Engineer: The target is a glycosyl hydrolase family 88 protein from Bacteria, possibly one domain of it, and the binder is a nanobody.
Target sequence: MIGALQMQAYRATGDEIYLTRAARTAAAYIERLQQPNGLFHHGPDAPFYWGRGNGWVAAGLAEIIDGLPEDNEYYDEVVRGYQRMMQALLEYQAEDGMWRQLIDYPDAWKETSGTAMFGYAMAAGINNGLLDEHLYGPAVEKAWTALQGYIEEDGRLSAVCVGTGQSLDENYYLERPTVTGDLHGQAPLLWFASELLSAD
Starting nanobody: QVQLAETGGGLVQPGGARTLSCAASESIFSSYFVGWYRQAPGKPRELVAEISSGGVLFYGDSLKGRFTISRDNAANTVNLQMNNLAPEDTALYYCNAWRDSGARLRDYWGQGTQVTVSS

Backbone model:
């Protein structure tokens, strides 16, 4: 999750340097990696819209915006980048409510950690008044419903991509193994559930 | 541990120019934000310029155009070109490198170099 350590330091200390550093991290991601379609390359040398990589950005942007004052010098850039990303995620959501390992590849397998983070980020934007509930609410509901089918009886989430580096080869991403109960999926599933429960 | 060493400070005439250099003890450009802060007596420390690991530039208010940050990957240095210096630019200038990645916060500061613009 982009900016996570800086935001944690800000909450622990009240020192605004950490809040500003989180905002500059978000701005740097938007300026360097956000593409015309609103999605993020995994890196400058990895021109793929990896599901969990974009999930880190989506969740991080939602977290940063929640703590960022509207008069902050980065606020408009960060909110606009976030809203562009959420609009792109609407376009690429599968009919069953999931997102794919490579978001723009219709035949790519459906990956749960990215889906949970996208659902969390959309739900947070609705709750903060940054996204239209009539437009995004159905997408959030579909994502939550779809994820229930990936939760095993013991509460572990299946179809989570393993730890992933950067590559120029799309098959590197498409052929990544999955893990059940990986913290990369378990944590965002809880974030998503918690955000849904806090809706007014 | 990253160690940062600043050079290039000193006394400058109003309207003058100066280049500050920061040498890092390790390669810092692949994962660090690197830049310059300054602190005048009795004032809070403020951003002068910063370059992200991905090459995105940030400048303090009203400094863009007079001040230019650049990096040299081969020399492992970050430079601050300061033009049209005025007495209000008198401060202790600090090199800083930080990143928001991995399991811990990493934040390194140099000892600072004094720039004094005499009237």
């Amino acid at each position: 999750m982009i900016g996570a350590l800086q935001m944690q330091a800000y909450r622990a200390t009240g020192d605004e340097i950490y809040l500003t550093r989180a905002a500059r991290t978000a701005a740097a991601y938007i300026e360097r990696l956000q593409q015309p379609n609103g999605l993020f390359h995994h890196g400058p040398d990895a021109p793929f819209y990896w599901g969990r990589g974009n999930g880190w950005v989506a969740a991080g942007l939602a977290e940063i915006i929640d703590g960022l004052p509207e008069d902050n010098e980065y606020y408009d850039e960060v909110v606009r980048g976030y809203q562009r990303m959420m609009q792109a995620l609407l376009e690429y959501q599968a009919e069953d409510g999931m997102w794919r390992q490579l978001i723009d590849y219709p035949d790519a397998w459906k990956e749960t950690s990215g889906t949970a983070m996208f659902g969390y980020a959309m739900a947070a934007g609705i709750n903060n008044g940054l996204l239209d509930e009539h437009l995004y609410g159905p997408a959030v509901e579909k994502a939550w419903t779809a994820l229930q089918g990936y939760i095993e009886e013991d509460g572990r989430l299946s179809a989570v991509c393993v730890g992933t580096g950067q590559s120029l080869d799309e098959n590197y991403y498409l052929e990544r193994p999955t893990v059940t109960g990986d913290l990369h999926g378990q944590a965002p599933l809880l974030w998503f559930a918690s955000e849904l429960l806090s809706a007014d | 541990q990253v160690q940062l060493a600043e050079t290039g400070g000193g006394l400058v005439q109003p309207g003058g120019a100066r280049t500050l250099s920061c040498a890092a003890s390790e390669s810092i450009f692949s994962s660090y934000f690197v830049g310059w802060y300054r602190q005048a007596p009795g004032k809070p420390r403020e951003l002068v310029a910063e370059i992200s690991s991905g090459g995105v530039l940030f400048y303090g208010d009203s400094l863009k155009g007079r001040f230019t940050i650049s990096r040299d990957n081969a020399a492992n240095t970050v430079n601050l070109q300061m033009n049209n210096l005025a007495p209000e630019d008198t401060a202790l200038y600090y090199c800083n490198a930080w990143r928001d990645s991995g399991a811990r916060l990493r934040d390194y500061w140099g000892q600072g170099t004094q720039v004094t613009v005499s009237s």
Whether a candidate binds well or badly here is always a model's output, as are the structures; nothing has been measured. Numbering runs sequentially along each chain, not by an antibody scheme.

Engineer: First candidate: Trp98Glu, in CDR3. Does it bind the target more tightly or more loosely than the parent, the starting design?

Analyst: Much more loosely, by prediction. In the parent, Trp98 packs on the target's Gln6 and Arg21. With Glu98 the model finds no placement it trusts, so no new contacts can be read. A negative charge could in principle attract Arg21, but it probably doesn't make up for the lost aromatic surface. The parent stands.

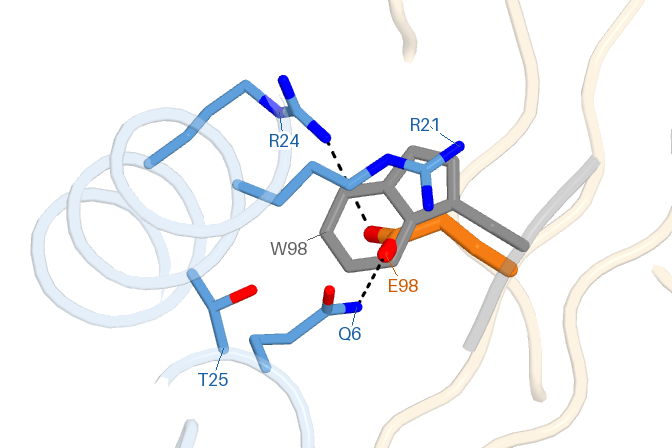
Close-up of Trp98Glu, old side chain gray, new one orange, with target residues Gln6, Arg21, Arg24 and Thr25 in blue. Here and below, any dashes link polar atoms that lie close in one sampled model; the text counts only contacts that most of the models share.

Engineer: Same position, but keeping a ring: does Trp98Tyr bring about stronger binding than the parent's?

Analyst: No, binding is predicted to weaken. Tyr98 still packs on the target's Gln6 and Arg21. Nearby, the binder's Leu47 gains packing on Arg24 and Leu105 on Gln6, while Phe33 loses Arg24. Tyrosine is aromatic but smaller than tryptophan, so it probably covers less of the target. The parent is unchanged.

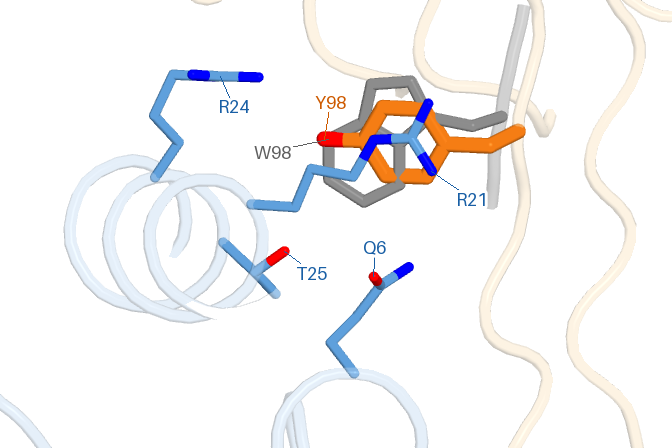
Close-up of Trp98Tyr with target residues Gln6, Arg21, Arg24 and Thr25.

Engineer: Assume Phe33Asp is introduced in CDR1. Is binding predicted to drop?

Analyst: Yes, it's predicted to drop. Phe33 packs on the target's Arg24 and Ala28; Asp33 holds no steady contact, and the whole pose shifts. Glu50 gains a salt bridge with Arg21 and Tyr37 trades its hydrogen bond to Arg24 for one to Arg21, but Gly54 loses its backbone hydrogen bond to Arg32 and Val56 its packing on Ala28. A small charged side chain likely can't replace the phenylalanine's packing. This swap is dropped too.

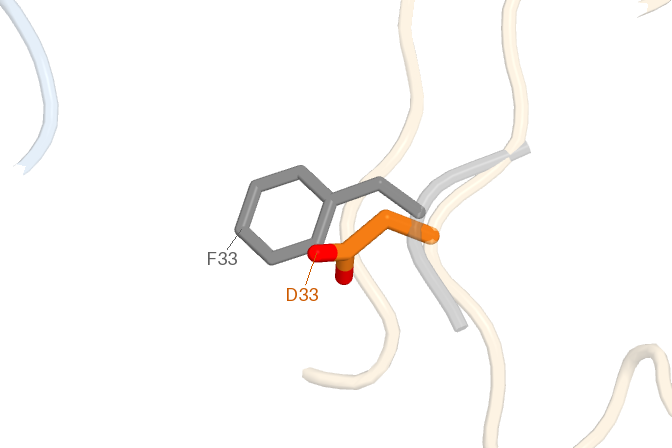
Close-up of Phe33Asp, with the old binder laid onto the new pose; no target residue is close enough to be drawn.

Engineer: Consider Phe58Gln, in CDR2. Does it raise, lower, or preserve binding?

Analyst: It lowers it, by a wide margin in the predictions. Phe58 packs on four target residues: Arg24, Ala27, Ala28 and Tyr74. The model can't place the Gln58 version reliably. Glutamine is polar and has no ring, so it's probably a poor stand-in at such a well-packed spot. The starting design remains the parent.

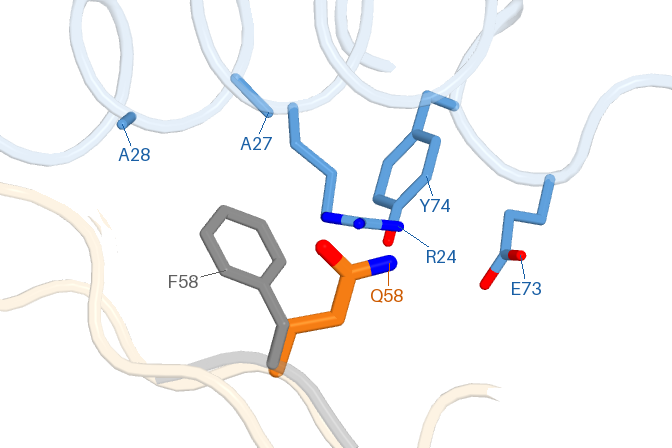
Close-up of Phe58Gln, laid onto the earlier design's pose, with target residues Arg24, Ala27, Ala28, Glu73 and Tyr74.

Engineer: Next is Gly54Thr, also in CDR2. Is it an improvement or a regression over the parent?

Analyst: An improvement, and a large one as predicted. Residue 54 keeps its backbone hydrogen bond to the target's Arg32, and the threonine side chain now packs on Arg32 as well. Leu105 also gains Gln6, although Phe33 loses Ala28 and Tyr37 its hydrogen bond to Arg24. The likely benefit is a side chain where glycine offers none. Thr54 is carried forward in the new parent.

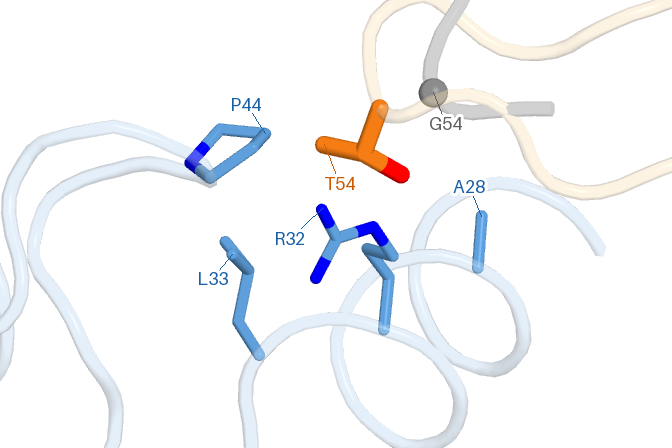
Close-up of Gly54Thr with target residues Ala28, Arg32, Leu33 and Pro44.

Engineer: With Thr54 in place, is Val56Ala in CDR2 likely to strengthen binding?

Analyst: No, it probably weakens it. Val56 packs on the target's Ala28 and Glu31; Ala56 packs on Ala28 and Arg32. Other contacts appear: Phe33 on Ala28, a Tyr37 hydrogen bond to Arg24, and one from Thr54's side chain to the backbone of Ala28. They evidently don't compensate in the prediction, perhaps because alanine offers less hydrophobic surface. Val56 stays.

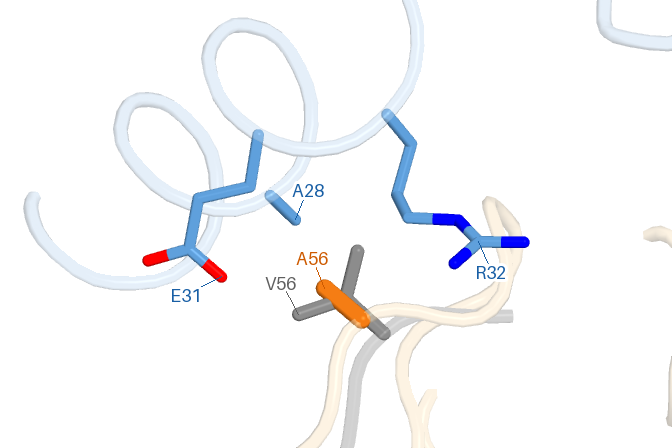
Close-up of Val56Ala with target residues Ala28, Glu31 and Arg32.

Engineer: Now Ser52Trp, again in CDR2. Does this candidate bind more tightly or more loosely than the parent?

Analyst: Far more loosely, according to the model. Ser52 makes only glancing contact with the target's Ala28, whereas Trp52 packs on both Thr25 and Ala28. Arg45 and Trp109 also gain packing on Ile17, and Asp107 a hydrogen bond to Tyr18. But Phe33 loses Arg24, and Thr54 loses both its backbone hydrogen bond to Arg32 and its packing there. The bulk probably crowds out better-placed neighbors. Ser52 is kept.

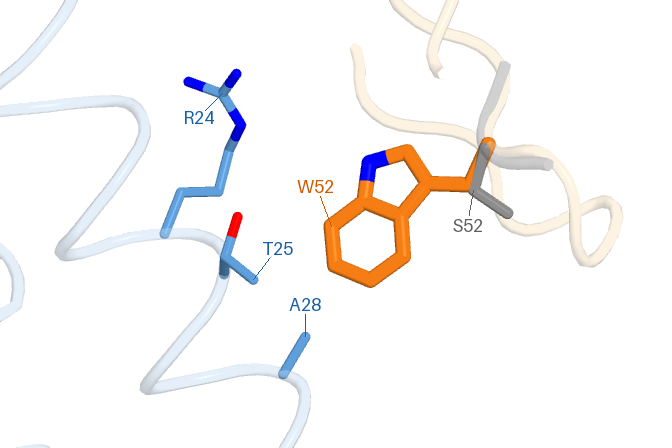
Close-up of Ser52Trp, with the old binder laid onto the new pose and target residues Arg24, Thr25 and Ala28.

Engineer: Back to CDR3: does Trp98Ile bring about stronger binding than the parent's?

Analyst: No, binding is predicted to weaken badly. Ile98 still packs on the target's Gln6 and Arg21. Tyr37 gains a hydrogen bond to Arg24 and Asp100 gains packing on Gly3, while Phe33 exchanges Arg24 for Ala28. The contacts alone don't account for so large a loss; the missing aromatic ring is a plausible cause. Trp98 remains.

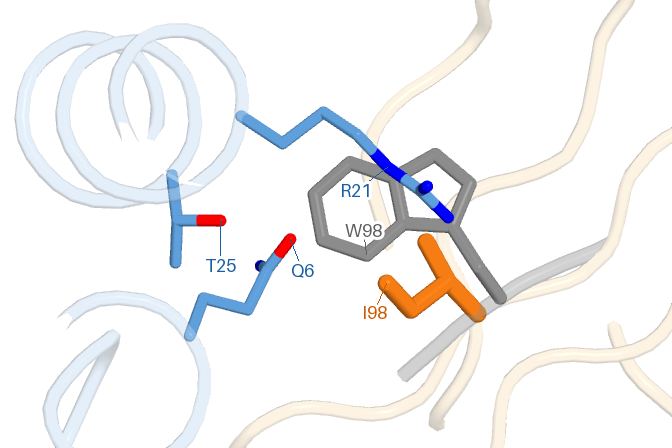
Close-up of Trp98Ile with target residues Gln6, Arg21 and Thr25.

Engineer: Assume Trp98Thr instead. Is binding predicted to drop?

Analyst: Yes, predicted to drop sharply. The packing on the target's Gln6 and Arg21 has no dependable replacement, because the model is unsure how this candidate sits. Threonine is small and not aromatic, which probably leaves much of the tryptophan's surface unfilled. The parent is unchanged.

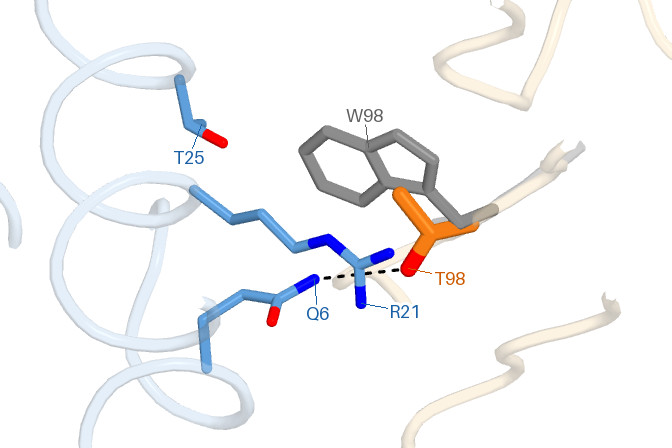
Close-up of Trp98Thr with target residues Gln6, Arg21 and Thr25.

Engineer: Consider Ser52Met, a flexible side chain in CDR2. Does it raise, lower, or preserve binding?

Analyst: It lowers it, again by a large predicted margin. Ser52 only grazes the target's Ala28, and the Met52 candidate yields no pose worth interpreting. As with tryptophan here, the likely problem is extra bulk at a spot that suits a small residue. Ser52 holds its place.

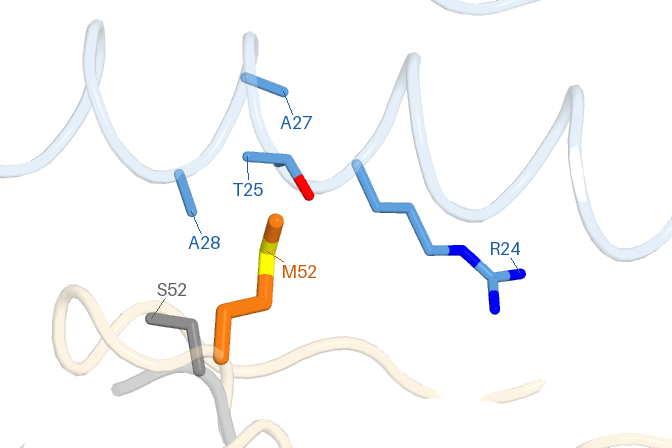
Close-up of Ser52Met, laid onto the earlier design's pose, with target residues Arg24, Thr25, Ala27 and Ala28.

Engineer: Is Phe33Tyr, in CDR1, an improvement or a regression over the parent?

Analyst: A regression, as predicted. Phe33 packs on the target's Arg24 in this parent, but Tyr33 makes only slight contact with Thr25. Thr54's backbone hydrogen bond to Arg32 disappears too. The added hydroxyl may sit poorly where the phenylalanine packs. Phe33 is retained.

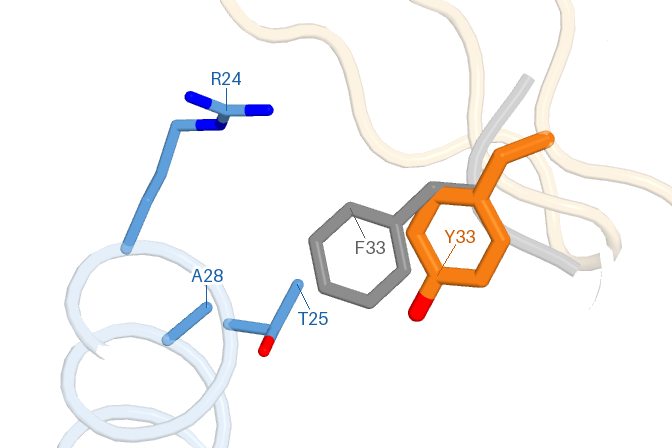
Close-up of Phe33Tyr with target residues Arg24, Thr25 and Ala28.

Engineer: In CDR3, is Asp100Gln likely to strengthen binding?

Analyst: No, it probably weakens it. Asp100 packs on the target's Leu5 in the parent. Gln100 keeps that packing and adds side-chain hydrogen bonds to the backbones of Met1 and Leu5, while Phe33 gains Ala28. On contacts alone this looks richer, so they don't explain the result. Asp100 stays.

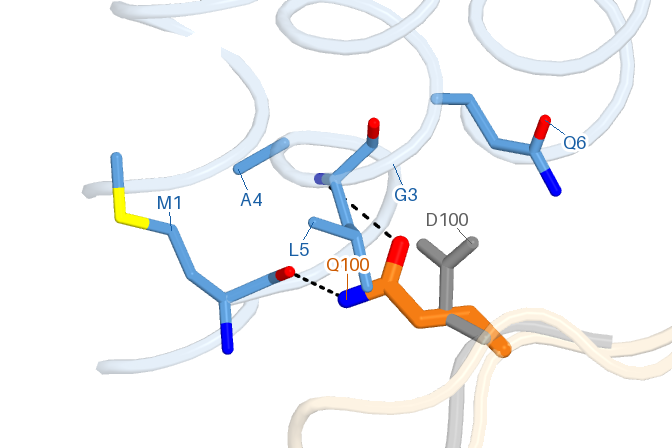
Close-up of Asp100Gln with target residues Met1, Gly3, Ala4, Leu5 and Gln6.

Engineer: Arg104Glu reverses a charge in CDR3. Does it bind more tightly or more loosely than the parent?

Analyst: More tightly, the model predicts. The local contacts don't show why: Arg104 and Glu104 alike only brush the target's Leu5. One tentative reason is charge, since this face of the target carries Arg21, Arg24 and Arg32, and a negative residue may suit it better than a positive one. Glu104 joins Thr54 in the new parent.

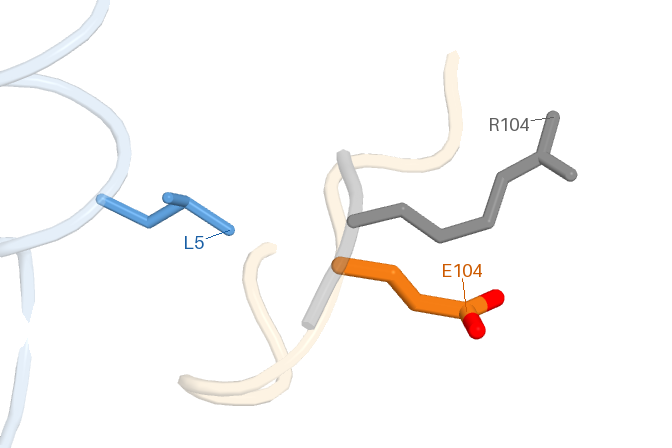
Close-up of Arg104Glu with target residue Leu5.

Engineer: Does Phe33Trp, in CDR1, bring about stronger binding than this parent's?

Analyst: Yes, stronger binding is predicted. Phe33 packs on the target's Arg24; Trp33 packs on Arg24, Thr25 and Ala28. The binder's Trp109 also gains packing on Ile17. The larger aromatic side chain probably helps by covering more of the surface. The parent now carries Trp33, Thr54 and Glu104.

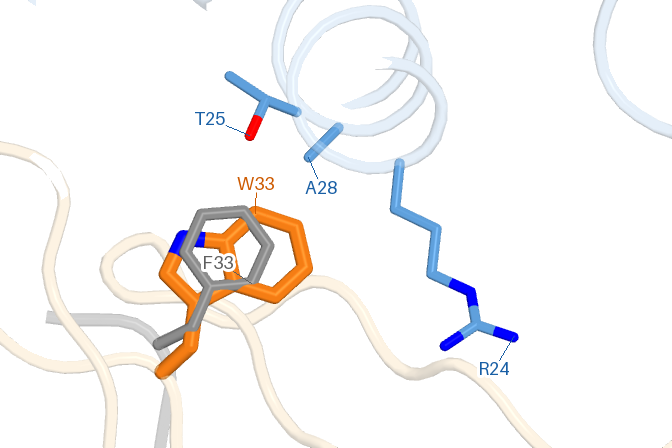
Close-up of Phe33Trp with target residues Arg24, Thr25 and Ala28.

Engineer: Assume Val56Asn is introduced in CDR2. Is binding predicted to drop?

Analyst: Yes, and steeply in the predictions. Val56 packs on the target's Ala28, Glu31 and Arg32. Asn56 packs only on Ala28, though it gains a hydrogen bond to Glu31. Thr54 also loses Pro44, and Phe58 loses Ala27 and Ala28. A polar side chain is probably a poor trade for valine's hydrophobic packing. Val56 stays.

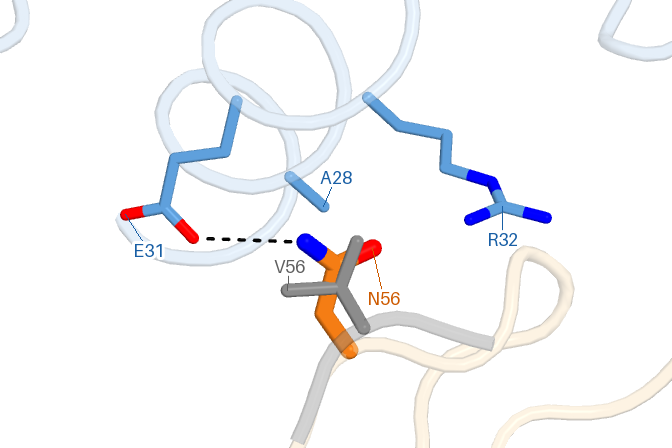
Close-up of Val56Asn with target residues Ala28, Glu31 and Arg32.

Engineer: Consider Asp100Tyr, in CDR3. Does it raise, lower, or preserve binding?

Analyst: It lowers it, with a large predicted loss. Asp100 packs on the target's Gln6 in this parent, and the model offers no reliable position for Tyr100. A bulky ring may simply not fit there. Asp100 is kept.

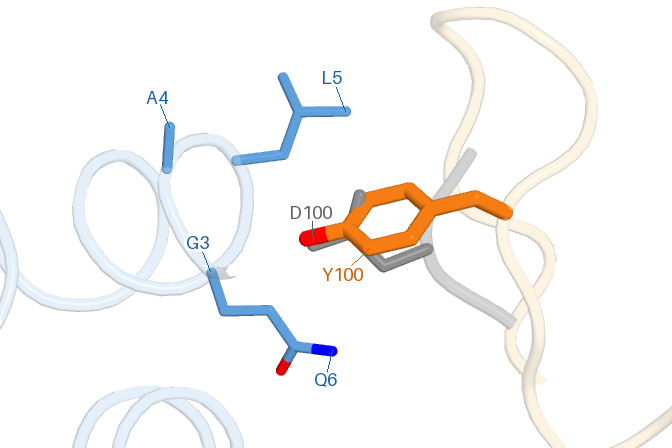
Close-up of Asp100Tyr with target residues Gly3, Ala4, Leu5 and Gln6.

Engineer: Is Phe58Gly, in CDR2, an improvement or a regression over the parent?

Analyst: A regression, and a severe one by prediction. Phe58 packs on the target's Arg24, Ala27, Ala28 and Tyr74, and without it the model has no firm idea how the binder docks. Glycine has no side chain to supply that packing. The parent keeps Phe58.

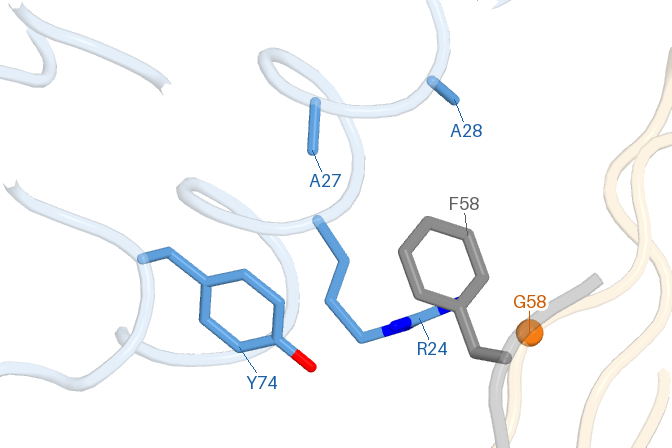
Close-up of Phe58Gly with target residues Arg24, Ala27, Ala28 and Tyr74.

Engineer: Which design is best overall, then?

Analyst: The one carrying Phe33Trp/Gly54Thr/Arg104Glu. It's predicted to bind far better than the starting design, and its modelled interface is confident.
Best design: QVQLAETGGGLVQPGGARTLSCAASESIFSSYWVGWYRQAPGKPRELVAEISSTGVLFYGDSLKGRFTISRDNAANTVNLQMNNLAPEDTALYYCNAWRDSGAELRDYWGQGTQVTVSS

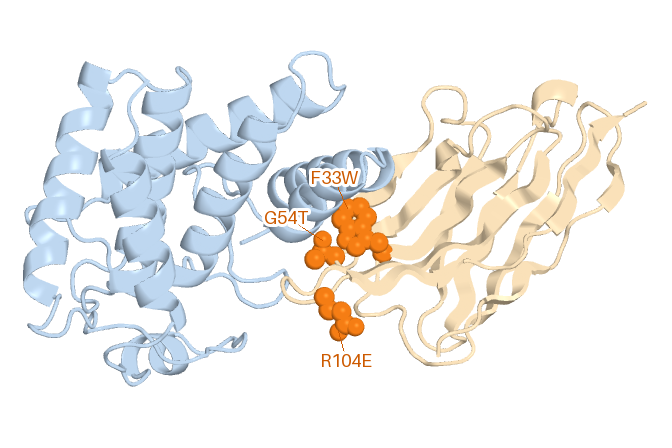
The whole complex, target pale blue and binder pale orange, with the side chains that differ from the start, Trp33, Thr54 and Glu104, as orange spheres.

Engineer: What does this target want from a binder?

Analyst: The predictions favor large aromatics at three positions. Position 98 wants tryptophan against Gln6 and Arg21: tyrosine, isoleucine, threonine and glutamate all fare worse. Position 33 does best with tryptophan over Arg24, Thr25 and Ala28; phenylalanine is next, and tyrosine and aspartate both fall below it. Position 58 needs its phenylalanine, since glutamine and glycine both cost heavily.

Around these, smaller choices matter. Position 56 favors valine over alanine or asparagine, and position 54 favors threonine over glycine, beside Arg32. Position 52 should stay a small serine; avoid tryptophan or methionine there, even if they promise extra contact. Keep aspartate at 100, where glutamine and tyrosine both lose, though the reason is unclear. Glutamate beats arginine at 104, but the charge explanation is only a guess.

Glu50 and Asp107 form modelled salt bridges with the target's Arg24 and Arg21, and Asn96 hydrogen-bonds to Arg21. None of the three was varied, so their importance is inferred from the model alone. Asp61 sits near the target's Glu73, a like charge that may be unfavorable, and it's untested too. The broad lesson is to cover the arginine and alanine surface with well-fitted aromatics, and not to judge a swap by its count of new contacts.